Q: What are the target and the starting design?

A: The target is a PDS5-like sister chromatid cohesion protein from flowering plants, possibly a single domain, and the binder is a 75-residue minibinder. Every structure and outcome here is computed rather than measured.

Q: Take these starting sequences.

Target: MSSSEQELEEQLKETGNSLLNTPSATDELLKLLDDANDLLDNVEQGPPRSMQDALLPLMKALISNELLRHSDVDVKLSVASCLTQITRITAPDAPYDDERMKV

Binder: SAFYIDIIIDYLVKFLAKMFPESDDDLESAIKLIRDEFPDVLKDIRDEFEKADEKSYGKLLRKLVKEVILRVESQ

Modelled complex:
Amino acid sequence: MSSSEQELEEQLKETGNSLLNTPSATDELLKLLDDANDLLDNVEQGPPRSMQDALLPLMKALISNELLRHSDVDVKLSVASCLTQITRITAPDAPYDDERMKV
Amino acid sequence: SAFYIDIIIDYLVKFLAKMFPESDDDLESAIKLIRDEFPDVLKDIRDEFEKADEKSYGKLLRKLVKEVILRVESQ
Repeated sequence: MSSSEQELEEQLKETGNSLLNTPSATDELLKLLDDANDLLDNVEQGPPRSMQDALLPLMKALISNELLRHSDVDVKLSVASCLTQITRITAPDAPYDDERMKV
Repeated sequence: SAFYIDIIIDYLVKFLAKMFPESDDDLESAIKLIRDEFPDVLKDIRDEFEKADEKSYGKLLRKLVKEVILRVESQ
């Protein structure tokens, strides 16, 4: 694993952990989600185990009620964008198990 | 490729269903709207995917998500 990939993994973990403690200020939340989207752009489909593990905090945060049910439309856009990128990264495997995806 | 875009669309629908629960028209109406709009949106995005290299896929997916959510919100 290259040094730049190690930095990406650390940034993904840090951003995911920050989102697990969802900021109450919408502007701060949008900045974190923009950071997450930018980081996800750098993750190739089918990543190695260490990168998959680095994604876990962010993946958990994104399906929390606080983010998934957020009322601000710009937050909805950013959350949906992150989730769609995660789906790209894990495809053809499911990004979440079926129980978490029940409607 | 086209196989993976269909998976992405399927999960985007599932995510949108969870994100827009406040509509009294409910989940079924949102899914119907997405299905009615996806053929045209998919065609435009699919053409761009075929021309783009892999490092451009993130930006194209953000564009797809934006187009879909704006259409859902406008209904």

How do they sit together?

A: The binder's first helix lays Ile8, Tyr11, Phe15 and Met19 across a target surface running from Leu68 to Met101. Its fourth helix sets Leu61, Val65 and Ile69 along the target helix spanning Leu77 to Arg88, while binder Arg62 reaches target Asp38 and Asp41.

Q: What happens with the binder mutations Gly58→Tyr, Arg62→Lys and Val65→Arg?

A: Predicted affinity falls sharply, and no reliable placement emerges. Val65 originally nestles against target Ala80, Ser81 and Thr84, where a long, charged arginine probably fits badly, though any of the three mutations could contribute.

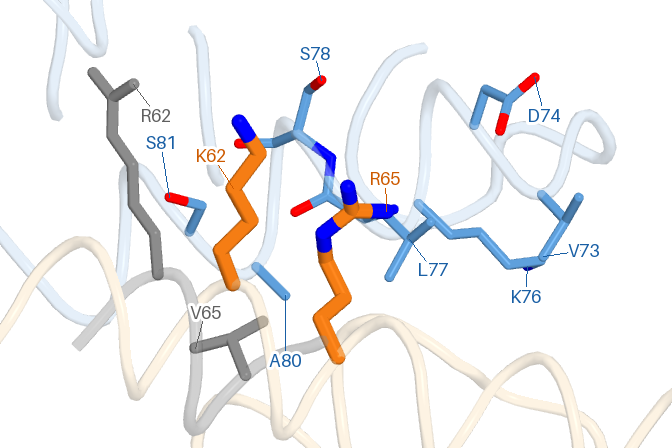
Val65→Arg and Arg62→Lys overlaid on the earlier pose near target Leu77, Ala80 and Ser81, with old side chains gray, new ones orange and target residues blue. Only one of the repeated predictions is pictured each time, with dashes for its possible hydrogen bonds; the text follows the consensus of the predictions, so the two can differ.

Q: What about Ala17→Lys, Met19→Phe and Phe20→Gln?

A: They are expected to hurt badly, leaving the binding mode uncertain. Met19 starts among target Leu68, Lys76, Val79 and Ala80, a niche that may not accept a rigid ring. Glutamine also replaces the ring resting on target Lys76.

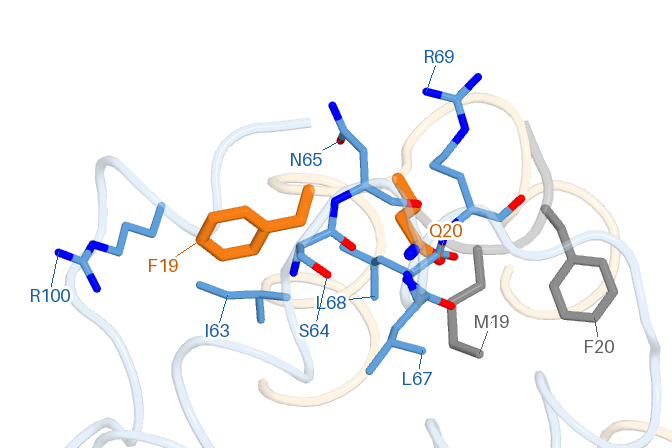
Met19→Phe and Phe20→Gln overlaid on the earlier pose near target Leu68 and Arg69.

Q: And Arg62→Gln alone?

A: It is predicted to be neutral. The salt bridges to target Asp38 and Asp41 disappear, and glutamine only grazes Ser81, Thr84 and Gln85. New packing by binder Lys66 and Ile69 may compensate.

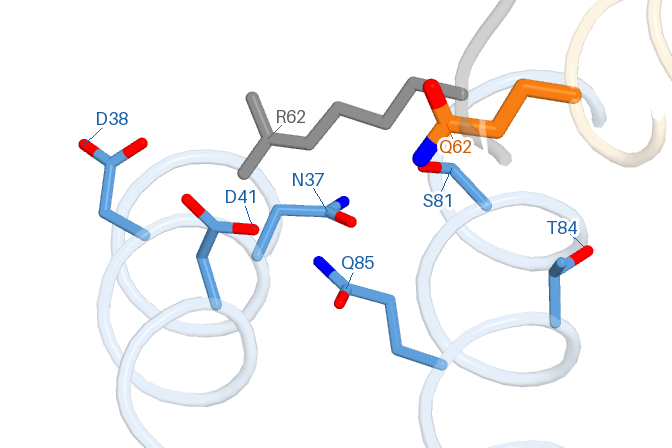
Arg62→Gln near target Asp38, Asp41 and Ser81.

Q: How do Tyr11→Arg, Phe15→Tyr and Arg62→Pro fare?

A: Predicted affinity falls. Arg11 keeps target Ala94 but loses Thr87 and Pro95, which suit a flat ring. Tyr15 retains its packing and adds a hydrogen bond to target Thr87, while Pro62 gives up the salt bridges and may strain the fourth helix.

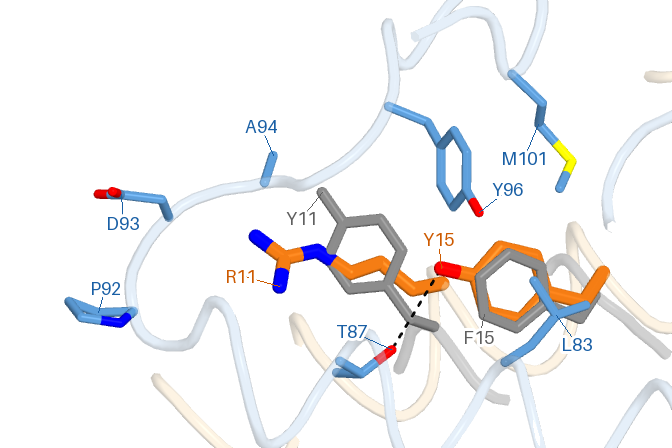
Phe15→Tyr and Tyr11→Arg near target Thr87, Ala94 and Tyr96.

Q: What of Tyr4→Leu, Met19→Tyr and Glu73→Pro?

A: The set is predicted to be strongly deleterious, with no dependable pose. A ring may again crowd the Met19 niche, but the mutations also remove the tyrosine lying on target Pro92 and put proline into a helix.

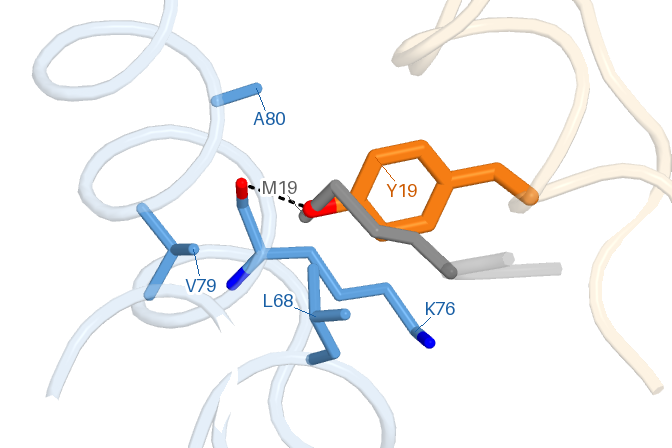
Met19→Tyr near target Leu68, Lys76, Val79 and Ala80.

Q: What do Ile7→Val, Lys18→Tyr and Leu27→Ala do?

A: Predicted affinity holds steady. Val7 leaves target Pro92, and Tyr18 keeps Leu68 while trading Met101 and Lys102 for Arg69. Ala27 loses target Val103, but binder Lys14 and Phe15 pick it up, perhaps covering the loss.

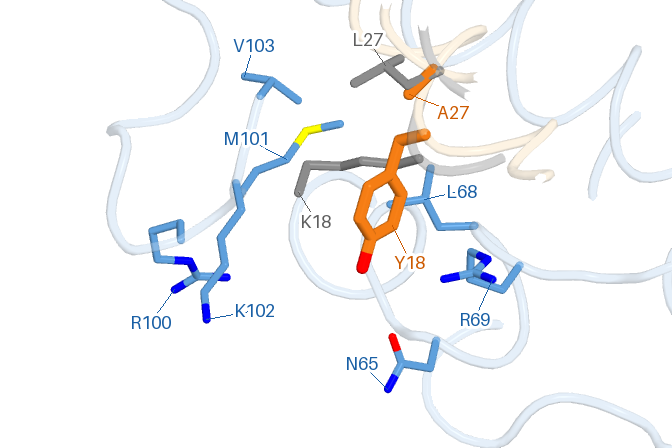
Lys18→Tyr and Leu27→Ala near target Leu68, Arg69 and Val103.

Q: And Ile7→Val with Ala17→Val and Lys66→Arg?

A: This variant is predicted to be neutral. Val7 again leaves target Pro92, suggesting that contact is dispensable. Position 17 stays off the interface, and Arg66 rests more fully on target Leu77 than lysine does.

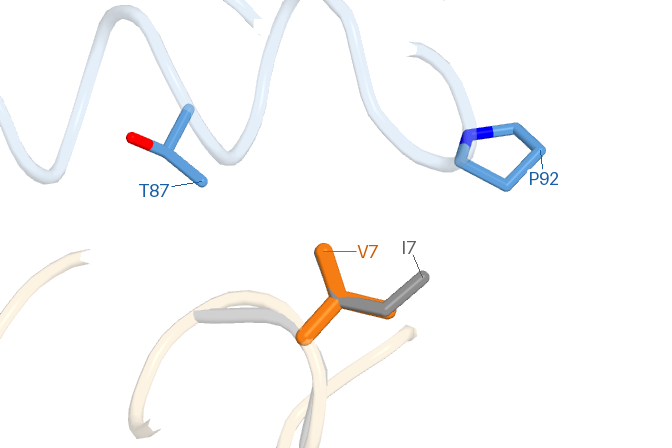
Ile7→Val near target Thr87 and Pro92.

Q: What follows from Leu12→Tyr, Phe20→Arg and Arg62→Lys?

A: Predicted affinity falls a long way. Tyr12 hydrogen-bonds to target Thr84, but Arg20 leaves Lys76 and Lys62 loses the salt bridges. The binder shifts, possibly to accommodate the bulky tyrosine, and its Tyr4, Ile7 and Ile8 shed contacts.

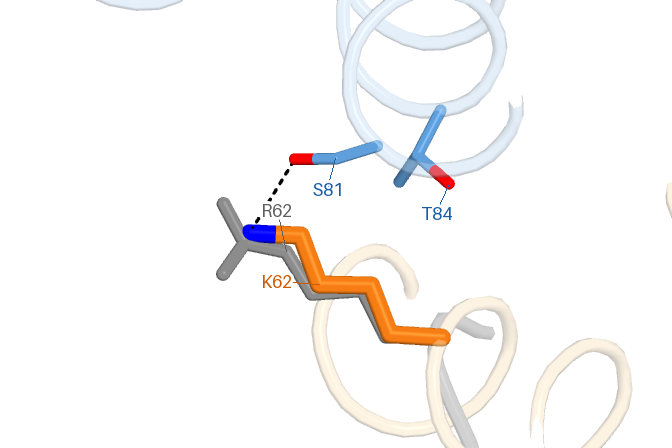
Arg62→Lys near target Ser81 and Thr84, with the old binder overlaid on the new pose.

Q: How about Ile8→Leu, Phe20→Asn and Pro21→Met?

A: They are expected to hurt. Leu8 keeps target Thr87 but loses Arg88, Asn20 leaves Lys76, and Met21 swaps packing on Arg69 for a backbone hydrogen bond. Thinner nonpolar coverage is a plausible cause.

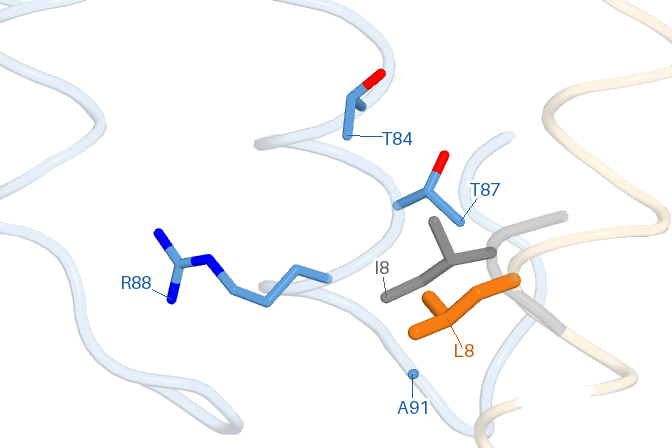
Ile8→Leu near target Thr87 and Arg88.

Q: And Leu12→Ser, Met19→Gly and Lys66→Tyr?

A: Predicted affinity falls steeply. Ser12 touches target Thr84 and Tyr66 meets Leu77, but glycine leaves the methionine's niche essentially empty. That lost hydrophobic burial is the likeliest cause, although this variant does not isolate it.

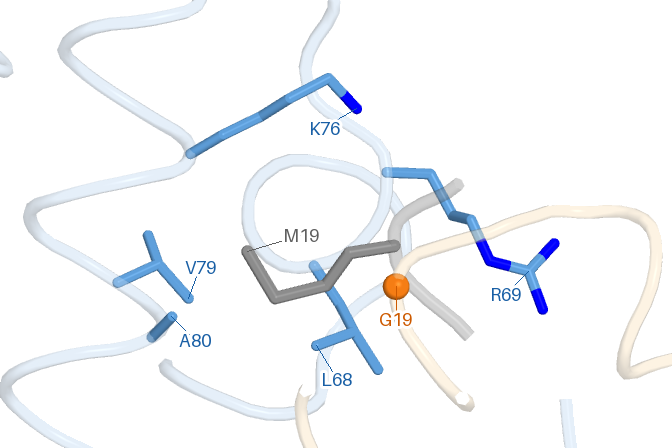
Met19→Gly near target Leu68, Lys76, Val79 and Ala80.

Q: What comes of Tyr4→Asn, Pro21→Ala and Arg62→Gln?

A: Together they are predicted to be neutral, although the binder shifts. Asn4 loses the tyrosine's contacts, but binder Phe3 takes over target Ala91. Ala21's backbone hydrogen-bonds to target Arg69 and Gln62 bonds to Ser81, so gains may offset losses.

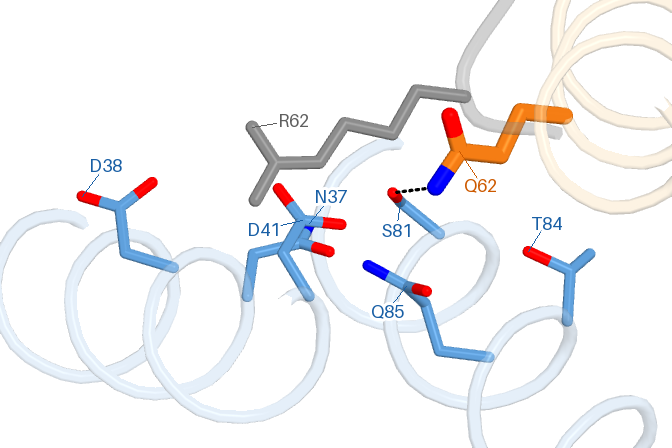
Arg62→Gln near target Asn37, Asp41 and Ser81.

Q: What does Ile8→Thr do alone?

A: It is predicted to be deleterious. Threonine still touches target Thr87 but no longer Arg88, and binder Tyr11 slips off Thr87. With leucine also appearing in a poorer variant, this site seems to prefer isoleucine's shape as well as its hydrophobicity.

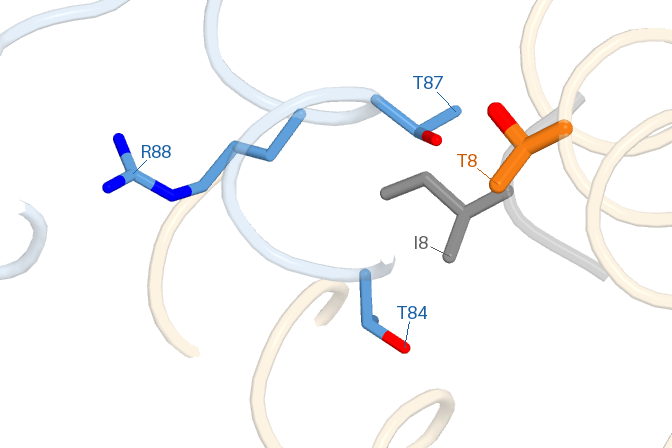
Ile8→Thr near target Thr84, Thr87 and Arg88.

Q: What about Phe15→Leu, Glu54→Tyr and Leu61→Ile?

A: Predicted affinity falls and the binder moves. Leu15 keeps target Met101 but loses Leu83 and Tyr96, which probably need a ring's reach. Ile61 holds only target Thr84, and Tyr54's new contact with Arg88 apparently cannot compensate.

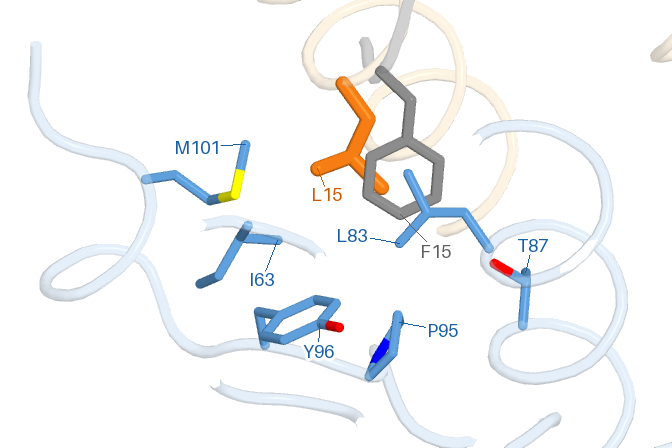
Phe15→Leu near target Leu83, Tyr96 and Met101.

Q: And Lys18→Met?

A: Little change in affinity is predicted. Methionine preserves the packing on target Leu68 and Met101 without the hydrogen bond to Lys102's backbone, suggesting that lysine's charge is not essential here.

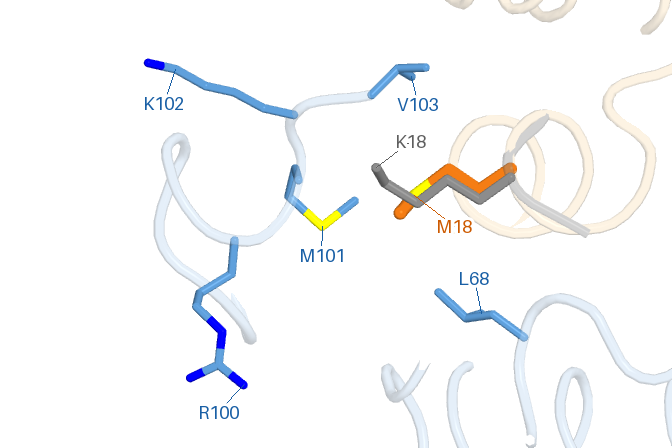
Lys18→Met near target Leu68, Met101 and Lys102.

Q: How do Met19→Asp, Glu22→Gln and Glu73→Asp fare?

A: They are expected to hurt severely, and the complex cannot be modelled with confidence. Glu22 has no stable partner and Glu73 touches only target Val73, so suspicion falls on putting a short, charged aspartate into the largely hydrophobic Met19 niche.

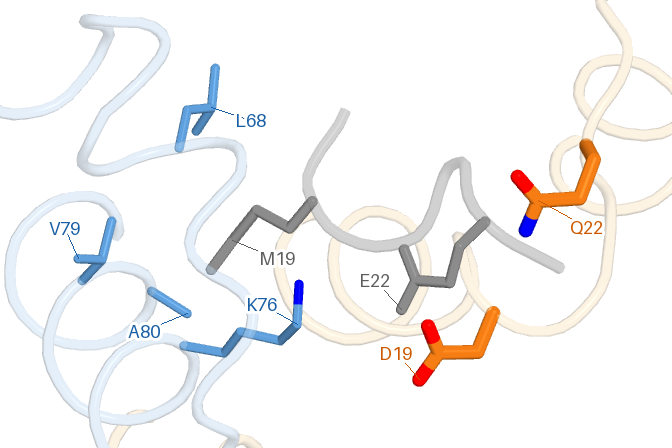
Met19→Asp and Glu22→Gln overlaid on the earlier pose near target Leu68, Lys76 and Val79.

Q: What happens with Phe3→Leu, Lys14→Arg and Gly58→Val?

A: Predicted affinity rises, and this becomes the best design so far, carrying all three mutations forward. Arg14 extends beyond target Met101 to Lys102 and Val103, hydrogen-bonding to the Lys102 backbone. Val58 lies against target Arg88, where glycine offers no side chain, while Leu3 stays off the interface. Either gain could matter. Meanwhile, binder Arg62 loses target Asn37 and keeps only its salt bridge to Asp41.

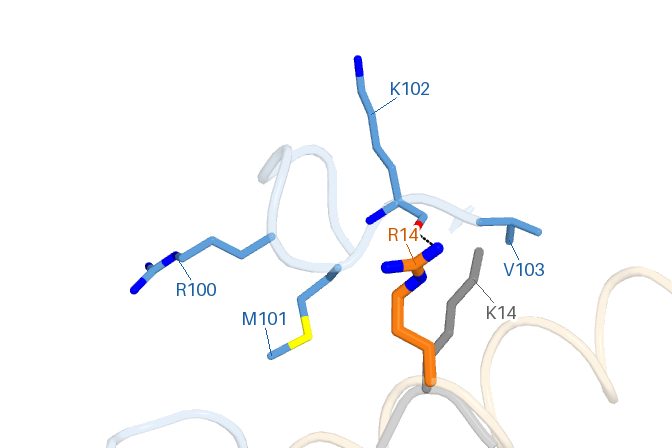
Lys14→Arg near target Met101, Lys102 and Val103.

Q: On that design, what do Tyr11→Leu, Asp24→Glu and Ile69→Glu do?

A: They are predicted to be highly deleterious, and the binder shifts. Leu11 loses target Ala94 and Val103, Glu24 drops a salt bridge to Arg69, and Glu69 leaves Lys76 and Leu77 for Val73. Both main helices lose nonpolar contact, which likely explains much of the fall.

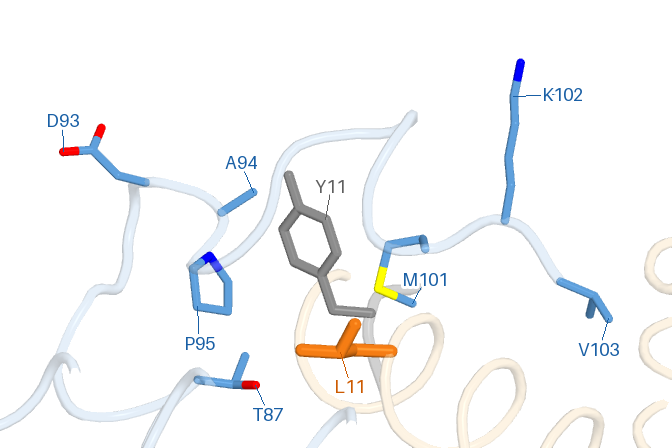
Tyr11→Leu near target Thr87, Ala94, Pro95 and Val103.

Q: And Arg62→Gln on the best design so far?

A: Predicted affinity rises greatly, and the mutation is kept. Glutamine trades the salt bridge to target Asp41 for hydrogen bonds to Asn37 and the Ser81 backbone, and packs against Ser81 and Thr84. Binder Tyr11 also gains target Asp93 and a hydrogen bond to Ala94's backbone. The same mutation is neutral in the starting design, so the benefit depends on context, perhaps because arginine has fewer partners to lose here.

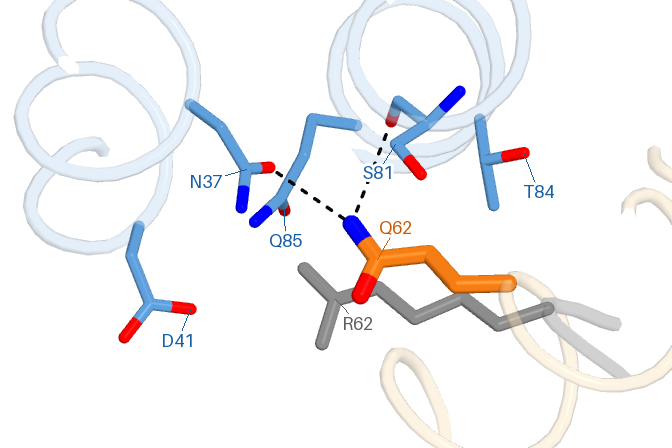
Arg62→Gln near target Asn37, Asp41, Ser81 and Thr84.

Q: What about Ala2→Asn?

A: It is expected to hurt relative to the best design so far. Neither residue steadily touches the target, so local contacts offer no explanation. Further along, binder Tyr11 loses target Thr87, Asp93 and that hydrogen bond, hinting at an indirect effect.

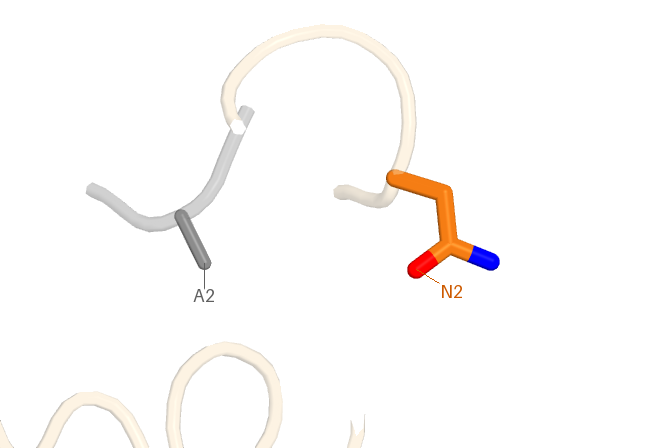
Ala2→Asn, with the old binder overlaid on the new pose and no target residue close enough to draw.

Q: Which design is best overall?

A: The one combining Phe3→Leu, Lys14→Arg, Gly58→Val and Arg62→Gln. Its predicted affinity is far above the start's, and its interface is confidently modelled.

Final binder: SALYIDIIIDYLVRFLAKMFPESDDDLESAIKLIRDEFPDVLKDIRDEFEKADEKSYVKLLQKLVKEVILRVESQ

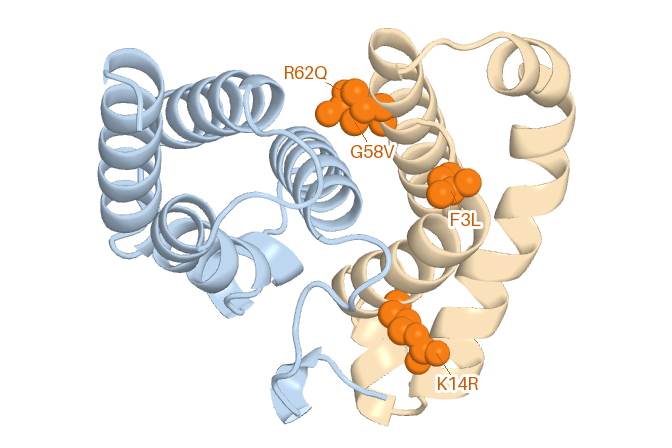
The final complex, with the target pale blue, the binder pale orange and side chains that differ from the start as orange spheres.

Q: What does this target want from a binder?

A: The predictions favor a well-fitted nonpolar face on two helices. On the first, they favor isoleucine at 8 against target Thr87, tyrosine at 11 over Ala94 and Pro95, an aromatic ring at 15 among Leu83, Tyr96 and Met101, and flexible methionine at 19 between Leu68 and Ala80. On the fourth, binder Leu61, Val65 and Ile69 cover target Thr84, Ala80 and Leu77.

Around that core, the predictions favor arginine at 14 and valine at 58, tested only together, and in their company a glutamine at 62 that bonds to target Asn37 and Ser81. Binder positions 7 and 18 look tolerant.

The models argue against threonine at 8. On evidence from combined mutations, they also disfavor rings, glycine or aspartate at 19, losing the rings at 11, 15 or 20, and charges at 65 or 69.